The target is a ChsH2 rubredoxin-like zinc ribbon domain-containing protein from Sulfolobaceae.

Target sequence: MNLNEIIQTYYEYFNKEKLPYIKCTNCGHVFYYPRAICPKCLSKKLLIMESKGEGEIYSETKFVNEKGQVTIVGLIKLEEGFMIYANILTNRLEDVSMNKKVKVKFKEVIKEQKFPFFTTIS

Starting minibinder sequence: DRLKEFFIAQGPPNAEEILNSPNYDKIMKEIDKFFDKVYEGGLKDEPKKVLKEIKKTLQKIDKILNQ

A model of the two together, with the target as the first chain:
Amino acid sequence: MNLNEIIQTYYEYFNKEKLPYIKCTNCGHVFYYPRAICPKCLSKKLLIMESKGEGEIYSETKFVNEKGQVTIVGLIKLEEGFMIYANILTNRLEDVSMNKKVKVKFKEVIKEQKFPFFTTIS
Amino acid sequence: DRLKEFFIAQGPPNAEEILNSPNYDKIMKEIDKFFDKVYEGGLKDEPKKVLKEIKKTLQKIDKILNQ
Repeated sequence: MNLNEIIQTYYEYFNKEKLPYIKCTNCGHVFYYPRAICPKCLSKKLLIMESKGEGEIYSETKFVNEKGQVTIVGLIKLEEGFMIYANILTNRLEDVSMNKKVKVKFKEVIKEQKFPFFTTIS
Repeated sequence: DRLKEFFIAQGPPNAEEILNSPNYDKIMKEIDKFFDKVYEGGLKDEPKKVLKEIKKTLQKIDKILNQ
């Protein structure tokens, strides 16, 4: 699969509310950000997998724009062993901290196209 | 280029505003600098530094959108 085909597959997964990731069958490395070659071993032997969408906050940062809107971007470690940079949405800012458990949710960001974000769980 | 659009949709909360901005090319240059630092500049193994670069990139994009 070329890069455009991988990204198209990701978009299809998102609309089905599934979180994809990539596993290299040559070296076993797992990663999220779409690439046509393994970033560890440079192999093209890649499989698109489905994550359970459950993990924990490894690190996070907060950005407040000029309109006062708060954006939280987290580095999430998924149980499958890969990491993702994603928005964290919460009703309570104090609930966002390192090691907090999170689960993927999907939200229509662009017309007819859902994208993943994470919410805290108790 | 589709990779950069993927990043816009995944990172910033205002993807449609960015994609339709009259300053789209300037915003894309800031995203290029981010990718260069993370993947070519050796930051990919330093996640806290990557988060700081994401925040800086979002701040620059916000300024461009409000010009």

All structures and outcomes here are computed predictions, plausible but untested by measurement.

Round 1 applies P13D to the starting design, the first template, replacing a loop proline that rests on the target's Thr71. Of the two, template and variant, neither is predicted to be the better binder. The aspartate finds no steady partner and the binder shifts, so the proline's contact seems dispensable in this setting. The template stays.

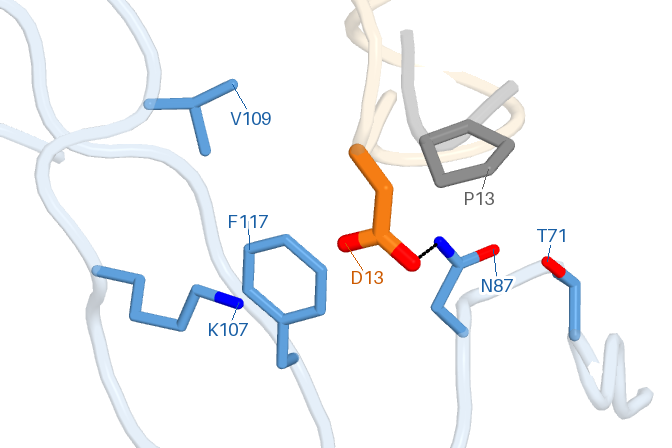
P13D near target Thr71 and Asn87, with the old side chain gray, the new one orange and target residues blue. Each close-up shows one of several predicted models, with close polar atoms joined by dashes; some don't hold up in repeat predictions, and the text doesn't count them.

Round 2 tries F6S in helix 1, where the phenylalanine nestles among target Tyr10, Tyr11, Phe14, Tyr32, Tyr33 and Pro34. On this prediction, F6S would make binding weaker. The variant cannot be placed reliably, probably because a small polar serine cannot fill this aromatic pocket. The binder keeps Phe6.

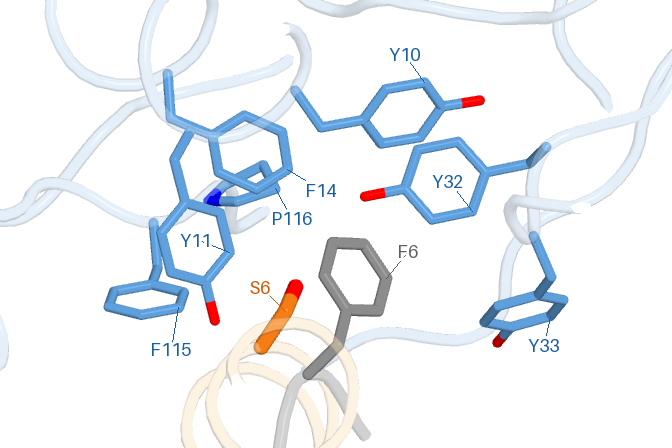
F6S among target Tyr10, Tyr11, Phe14, Tyr32 and Tyr33.

Round 3 makes K44Y at a loop lysine with no lasting target contact. The variant shows a predicted gain in affinity and becomes the template. Its tyrosine lies against target Tyr33, which binder Phe35 no longer touches. The new ring may simply be better placed to cover that aromatic surface.

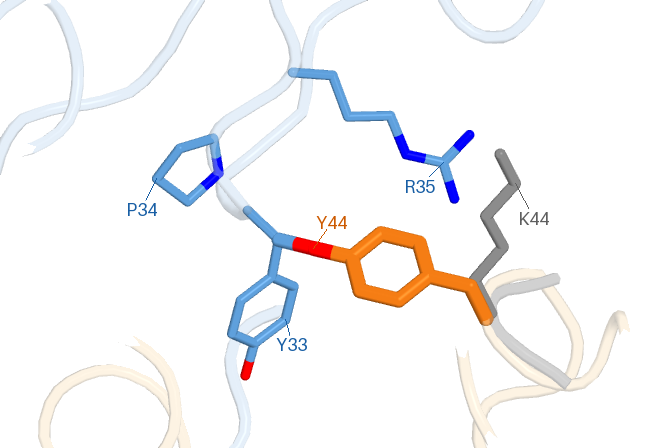
K44Y near target Tyr33, Pro34 and Arg35, with the old binder overlaid on the new pose.

Round 4 combines A9E, P12A and L43M. In the template, Ala9 touches target Tyr33, loop residue Pro12 grazes target Asn87 and Val109, and the binder's Leu43 has no steady partner. As a result of these substitutions, predicted affinity is gained, and all three are carried forward. The glutamate lies against target Tyr33 and Tyr85, the alanine meets target Phe115, and the methionine remains unengaged. Helix 1 and its loop may fit better, but no single substitution can be credited.

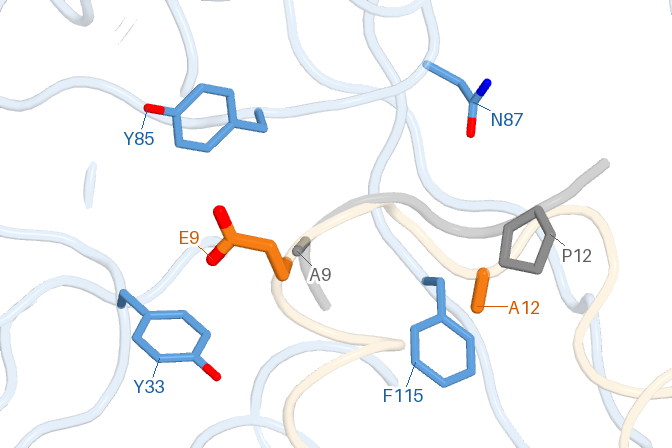
A9E and P12A with target Tyr33, Tyr85, Asn87 and Phe115.

Round 5 brings E5R, I54V and D62G. Binder Glu5 touches target Ile7 and hydrogen-bonds to Tyr33. In helix 4, Ile54 contacts target Tyr85, while Asp62 lies against target Asn65 and Glu66, bonding to the latter's backbone. Modelled binding deteriorates, and the template stands. The arginine has no stable contact, and the valine and glycine only brush the target. The lost packing and hydrogen bonds plausibly outweigh any relief from removing a negative charge beside target Glu66.

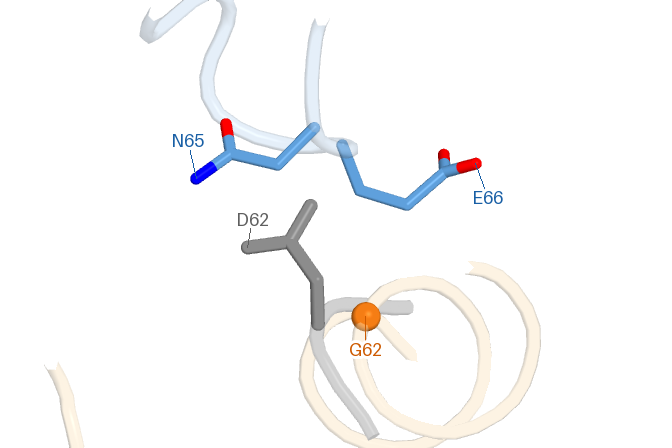
D62G beside target Asn65 and Glu66.

Round 6 tests P13G, with the proline now resting on target Asn87. Judged against the template, the variant's predicted hold is far looser, and it is set aside. No dependable bound arrangement emerges. Glycine may leave the loop too flexible, a cost distinct from losing the proline's contact.

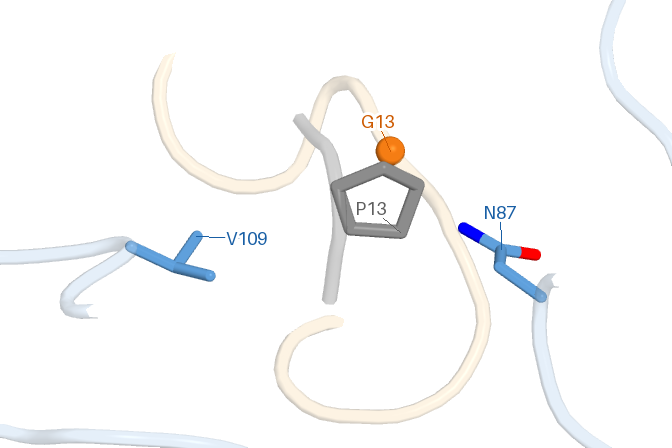
P13G near target Asn87 and Val109.

Round 7 joins E5D, A12Y and P13H. The outgoing glutamate engages target Ile7 and Tyr33, the alanine target Phe115, and the proline target Asn87. Of the two designs, the better predicted binder is the template, which is retained. In a shifted pose, the histidine reaches target Thr71, but the aspartate and tyrosine make only glancing contacts, and binder Lys4 loses its backbone hydrogen bond to target Tyr11. Helix 1 seems less well seated, though the cause cannot be isolated.

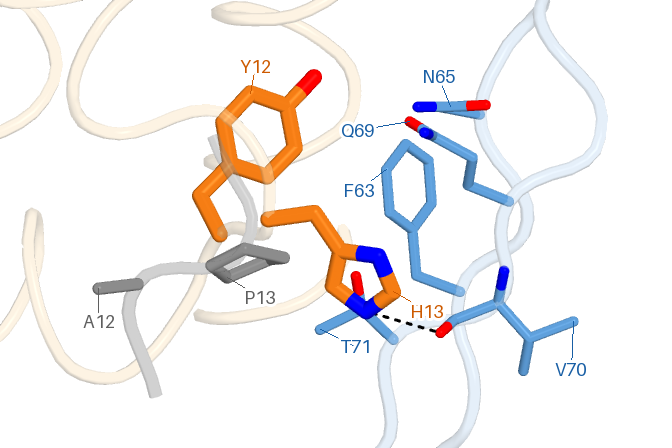
P13H and A12Y near target Phe63, Asn65 and Thr71, with the old binder overlaid on the new pose.

Round 8 makes A12G alone, removing the methyl group that meets target Phe115. On this prediction, binding would be weaker, so alanine stays. The glycine merely skims target Asn87 and the binder moves. Lost nonpolar contact and a floppier loop are both plausible causes.

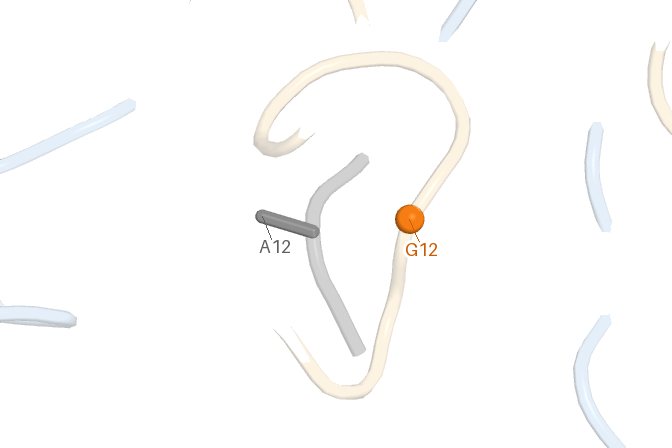
A12G with the old binder overlaid on the new pose and no target residue near enough to draw.

Round 9 introduces P47I in helix 4, where the proline touches target Leu75 and its backbone hydrogen-bonds to target Tyr85. The variant shows a large predicted loss of affinity and is dropped. Its position on the target is uncertain. Proline often suits the start of a helix, and a bulkier, branched isoleucine may disturb both that geometry and the fit.

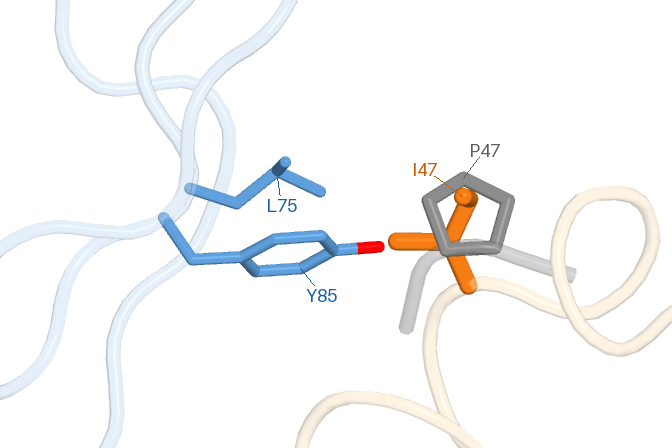
P47I by target Leu75 and Tyr85, with the variant overlaid on the earlier pose.

Round 10 tries G11V at the end of helix 1, where glycine lightly touches target Asn87, Phe115 and Pro116. With this substitution, computed affinity is gained, making the variant the template. Valine sits against target Val73 and Tyr85, and its backbone hydrogen-bonds to target Asn87. The pose shifts, giving up some helix 1 contacts but bringing binder Phe6 against target Tyr10, Tyr11 and Phe14. Valine probably fills a hydrophobic space that glycine leaves empty.

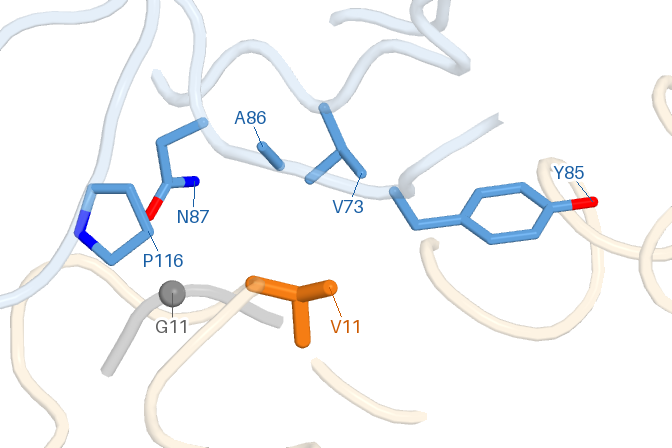
G11V with target Val73, Tyr85 and Asn87.

Round 11 combines R2H, F6L and A15G. Binder Phe6 occupies its aromatic pocket, while the arginine grazes target Asn4, Ile7 and Gln8 and the helix 2 alanine grazes target Val109. Predicted binding deteriorates, leaving the template in place. The histidine contacts target Ile7 and the glycine stays marginal, while the leucine keeps target Tyr11, Phe14 and Pro34 but misses Tyr10, Tyr32 and Tyr33. Like F6S, this suggests that the pocket prefers a ring, although the other substitutions may contribute.

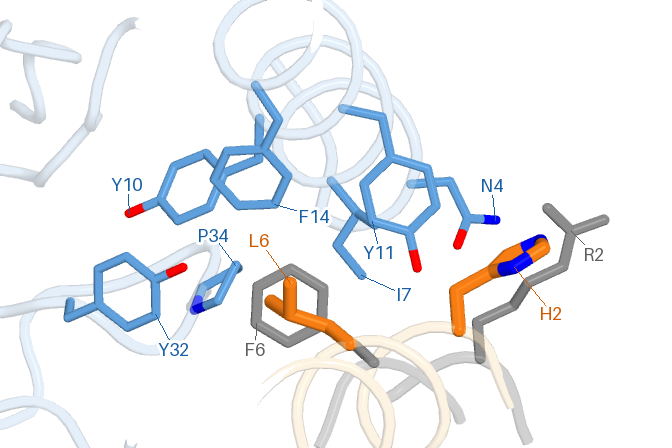
F6L and R2H with target Ile7, Tyr11, Phe14 and Pro34.

Round 12 places E16V in helix 2, where the glutamate leans on target Ile110. Judged against the template, the modelled hold is neither firmer nor looser, so glutamate remains. Valine touches both Val109 and Ile110 of the target, but this patch may be too peripheral to reward extra hydrophobic contact.

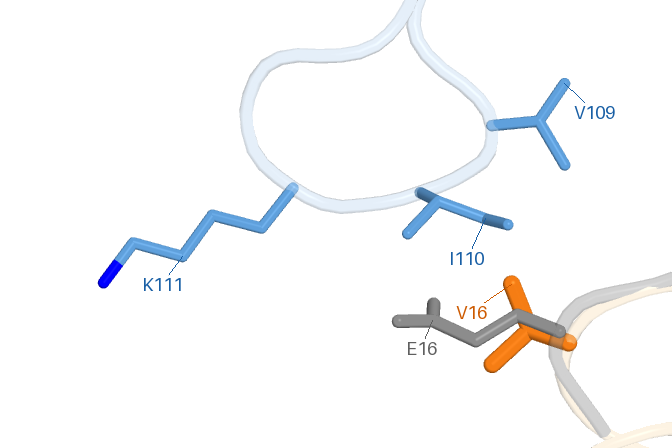
E16V beside target Val109, Ile110 and Lys111.

Round 13 tests E9V, replacing a glutamate that hydrogen-bonds to target Tyr11 and touches target Ile110 and Phe115. Neither design is predicted to bind better, and the template is unchanged. Valine keeps only the contact with target Phe115. The hydrogen bond may be worth little, or new packing by binder Leu3 and Leu19 may compensate.

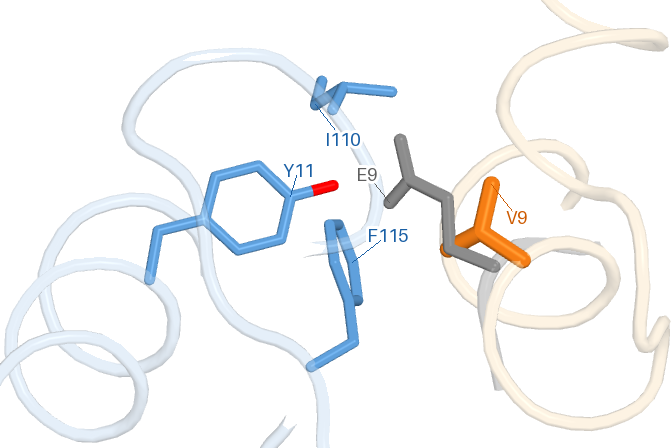
E9V with target Tyr11, Ile110 and Phe115.

Round 14 makes F7Y, adding a hydroxyl to a helix 1 ring that lies on target Tyr33. On this prediction, binding would be essentially no different, and phenylalanine stays. Tyrosine meets the same partner, suggesting that the shared ring supplies the contact.

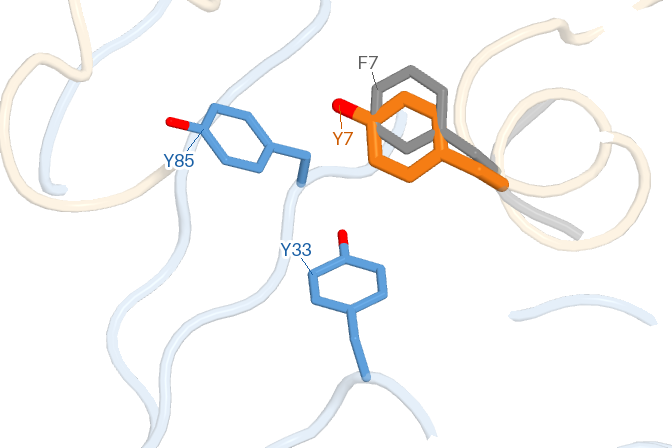
F7Y near target Tyr33 and Tyr85.

Round 15 tries P13V, at a proline that now contacts target Thr71 and Asn87. The result is parity in predicted affinity, and the template keeps proline. Valine only brushes those residues. Together with P13D and P13G, tested on earlier templates, this hints that limiting loop flexibility matters more here than any particular contact.

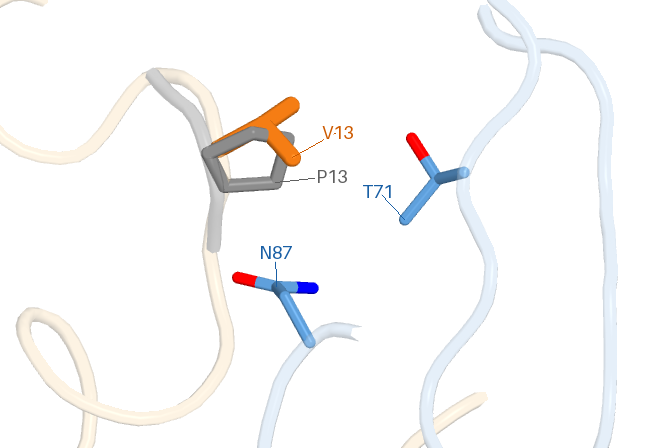
P13V beside target Thr71 and Asn87.

Round 16 introduces R2K early in helix 1, where arginine skims target Asn4, Ile7 and Gln8. As a result, predicted affinity is gained, and the variant becomes the template. Lysine is also only loosely engaged, so its own contacts do not explain the result. The effect may be indirect: binder Phe6 adds target Phe115, binder Glu9 reaches target Val109, and binder Gln10 hydrogen-bonds to the backbone of target Tyr85.

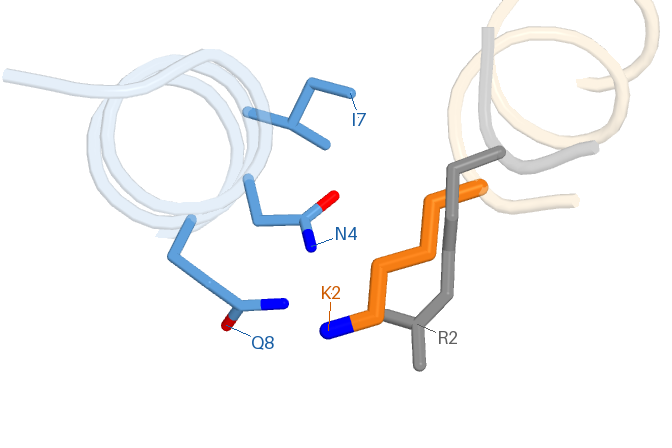
R2K near target Asn4, Ile7 and Gln8.

Round 17 tests Q10F in helix 1. The glutamine fits against target Tyr32, Ile84 and Phe115, hydrogen-bonding to that tyrosine and to the backbone of target Tyr85. Modelled binding deteriorates sharply, so glutamine is kept. Phenylalanine scarcely reaches target Asn87, and neighbouring binder Val11 loses its packing and backbone hydrogen bond. The site probably needs a polar partner, a role this nonpolar ring cannot play.

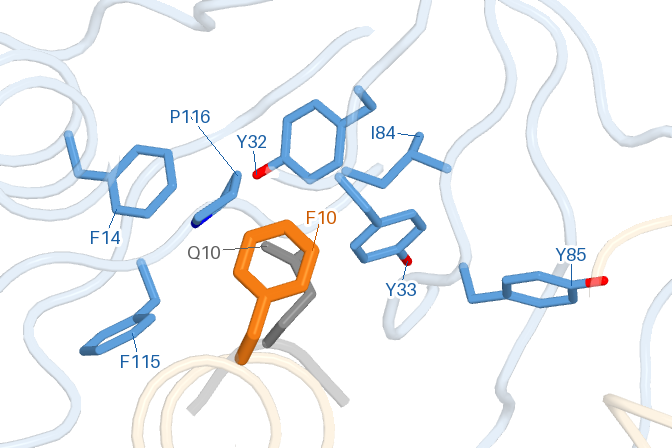
Q10F with target Tyr32, Ile84, Tyr85 and Phe115.

Round 18 reverses a charge with E9R, where the glutamate hydrogen-bonds to target Tyr11 and also touches target Val109 and Phe115. The variant's expected hold is neither firmer nor looser than that of the template, which stays. Arginine preserves the hydrogen bond and the contact with target Phe115, so charge appears to matter little here.

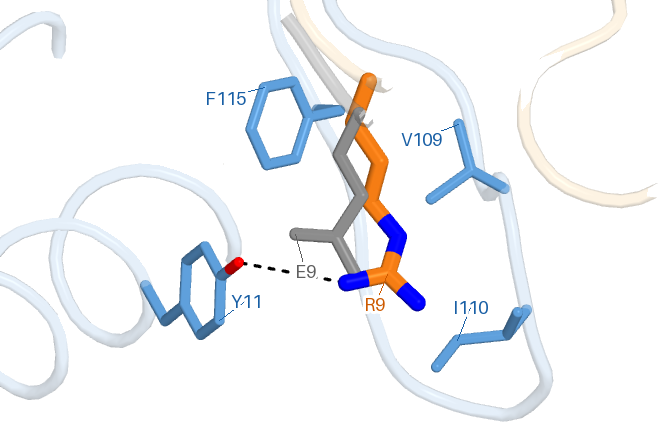
E9R with target Tyr11, Val109 and Phe115.

Round 19 combines K2R, E9V and Q10H. The lysine grazes the target's first helix, the glutamate bonds to target Tyr11, and the glutamine bonds to target Tyr32 and the Tyr85 backbone. Of template and variant, neither is the better predicted binder, and the template stands. Arginine hydrogen-bonds to target Gln8, and valine touches target Phe115. Histidine settles among target Phe14, Tyr32, Phe115 and Pro116, keeping the hydrogen bond to the tyrosine. Its polar ring may supply what phenylalanine lacks, though the substitutions could offset one another.

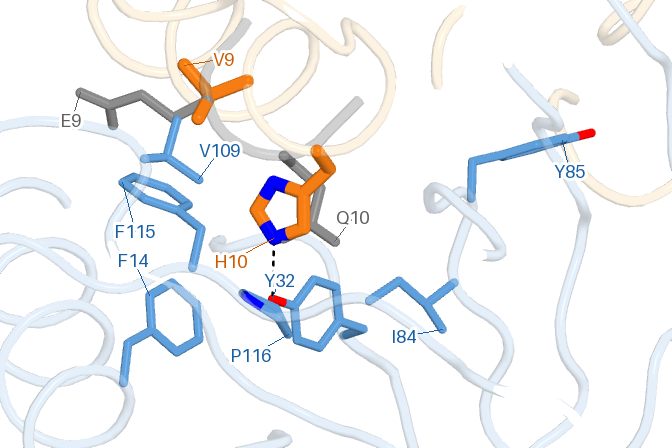
Q10H and E9V with target Phe14, Tyr32, Phe115 and Pro116.

The best design overall is the template from round 16, carrying R2K, A9E, G11V, P12A, L43M and K44Y. It is predicted to bind far better than the start, with a confidently modelled interface.

Final sequence: DKLKEFFIEQVAPNAEEILNSPNYDKIMKEIDKFFDKVYEGGMYDEPKKVLKEIKKTLQKIDKILNQ

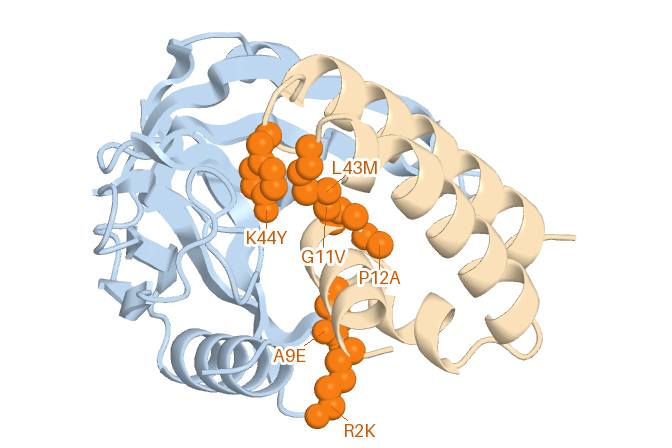
The whole final complex, with the target pale blue, the binder pale orange and side chains that differ from the start as orange spheres.

The predictions favor a binder that grips this target with helices 1 and 4. On helix 1, they favor phenylalanine at position 6 for the aromatic pocket, a hydrogen-bonding side chain at 10 for target Tyr32 (glutamine, or possibly histidine), and a compact hydrophobic residue such as valine at 11 against target Tyr85. Lysine at 2 and tyrosine at loop position 44 are also preferred, though neither is a steady contact in the final complex.

On helix 4, the predictions favor keeping Pro47 against target Leu75. Binder Val50, Leu51 and Ile54 cover target Tyr85, and binder Leu58 meets target Phe63, suggesting a need for nonpolar side chains, although none is tested alone. Binder Lys55 and Asp62 add hydrogen bonds to the target's backbone.

Binder positions 7, 9 and 16 tolerate the alternatives tried. The changes to avoid, on these predictions, are a smaller side chain at 6, a nonpolar ring at 10, glycine at 11, 12 or 13, and isoleucine at 47.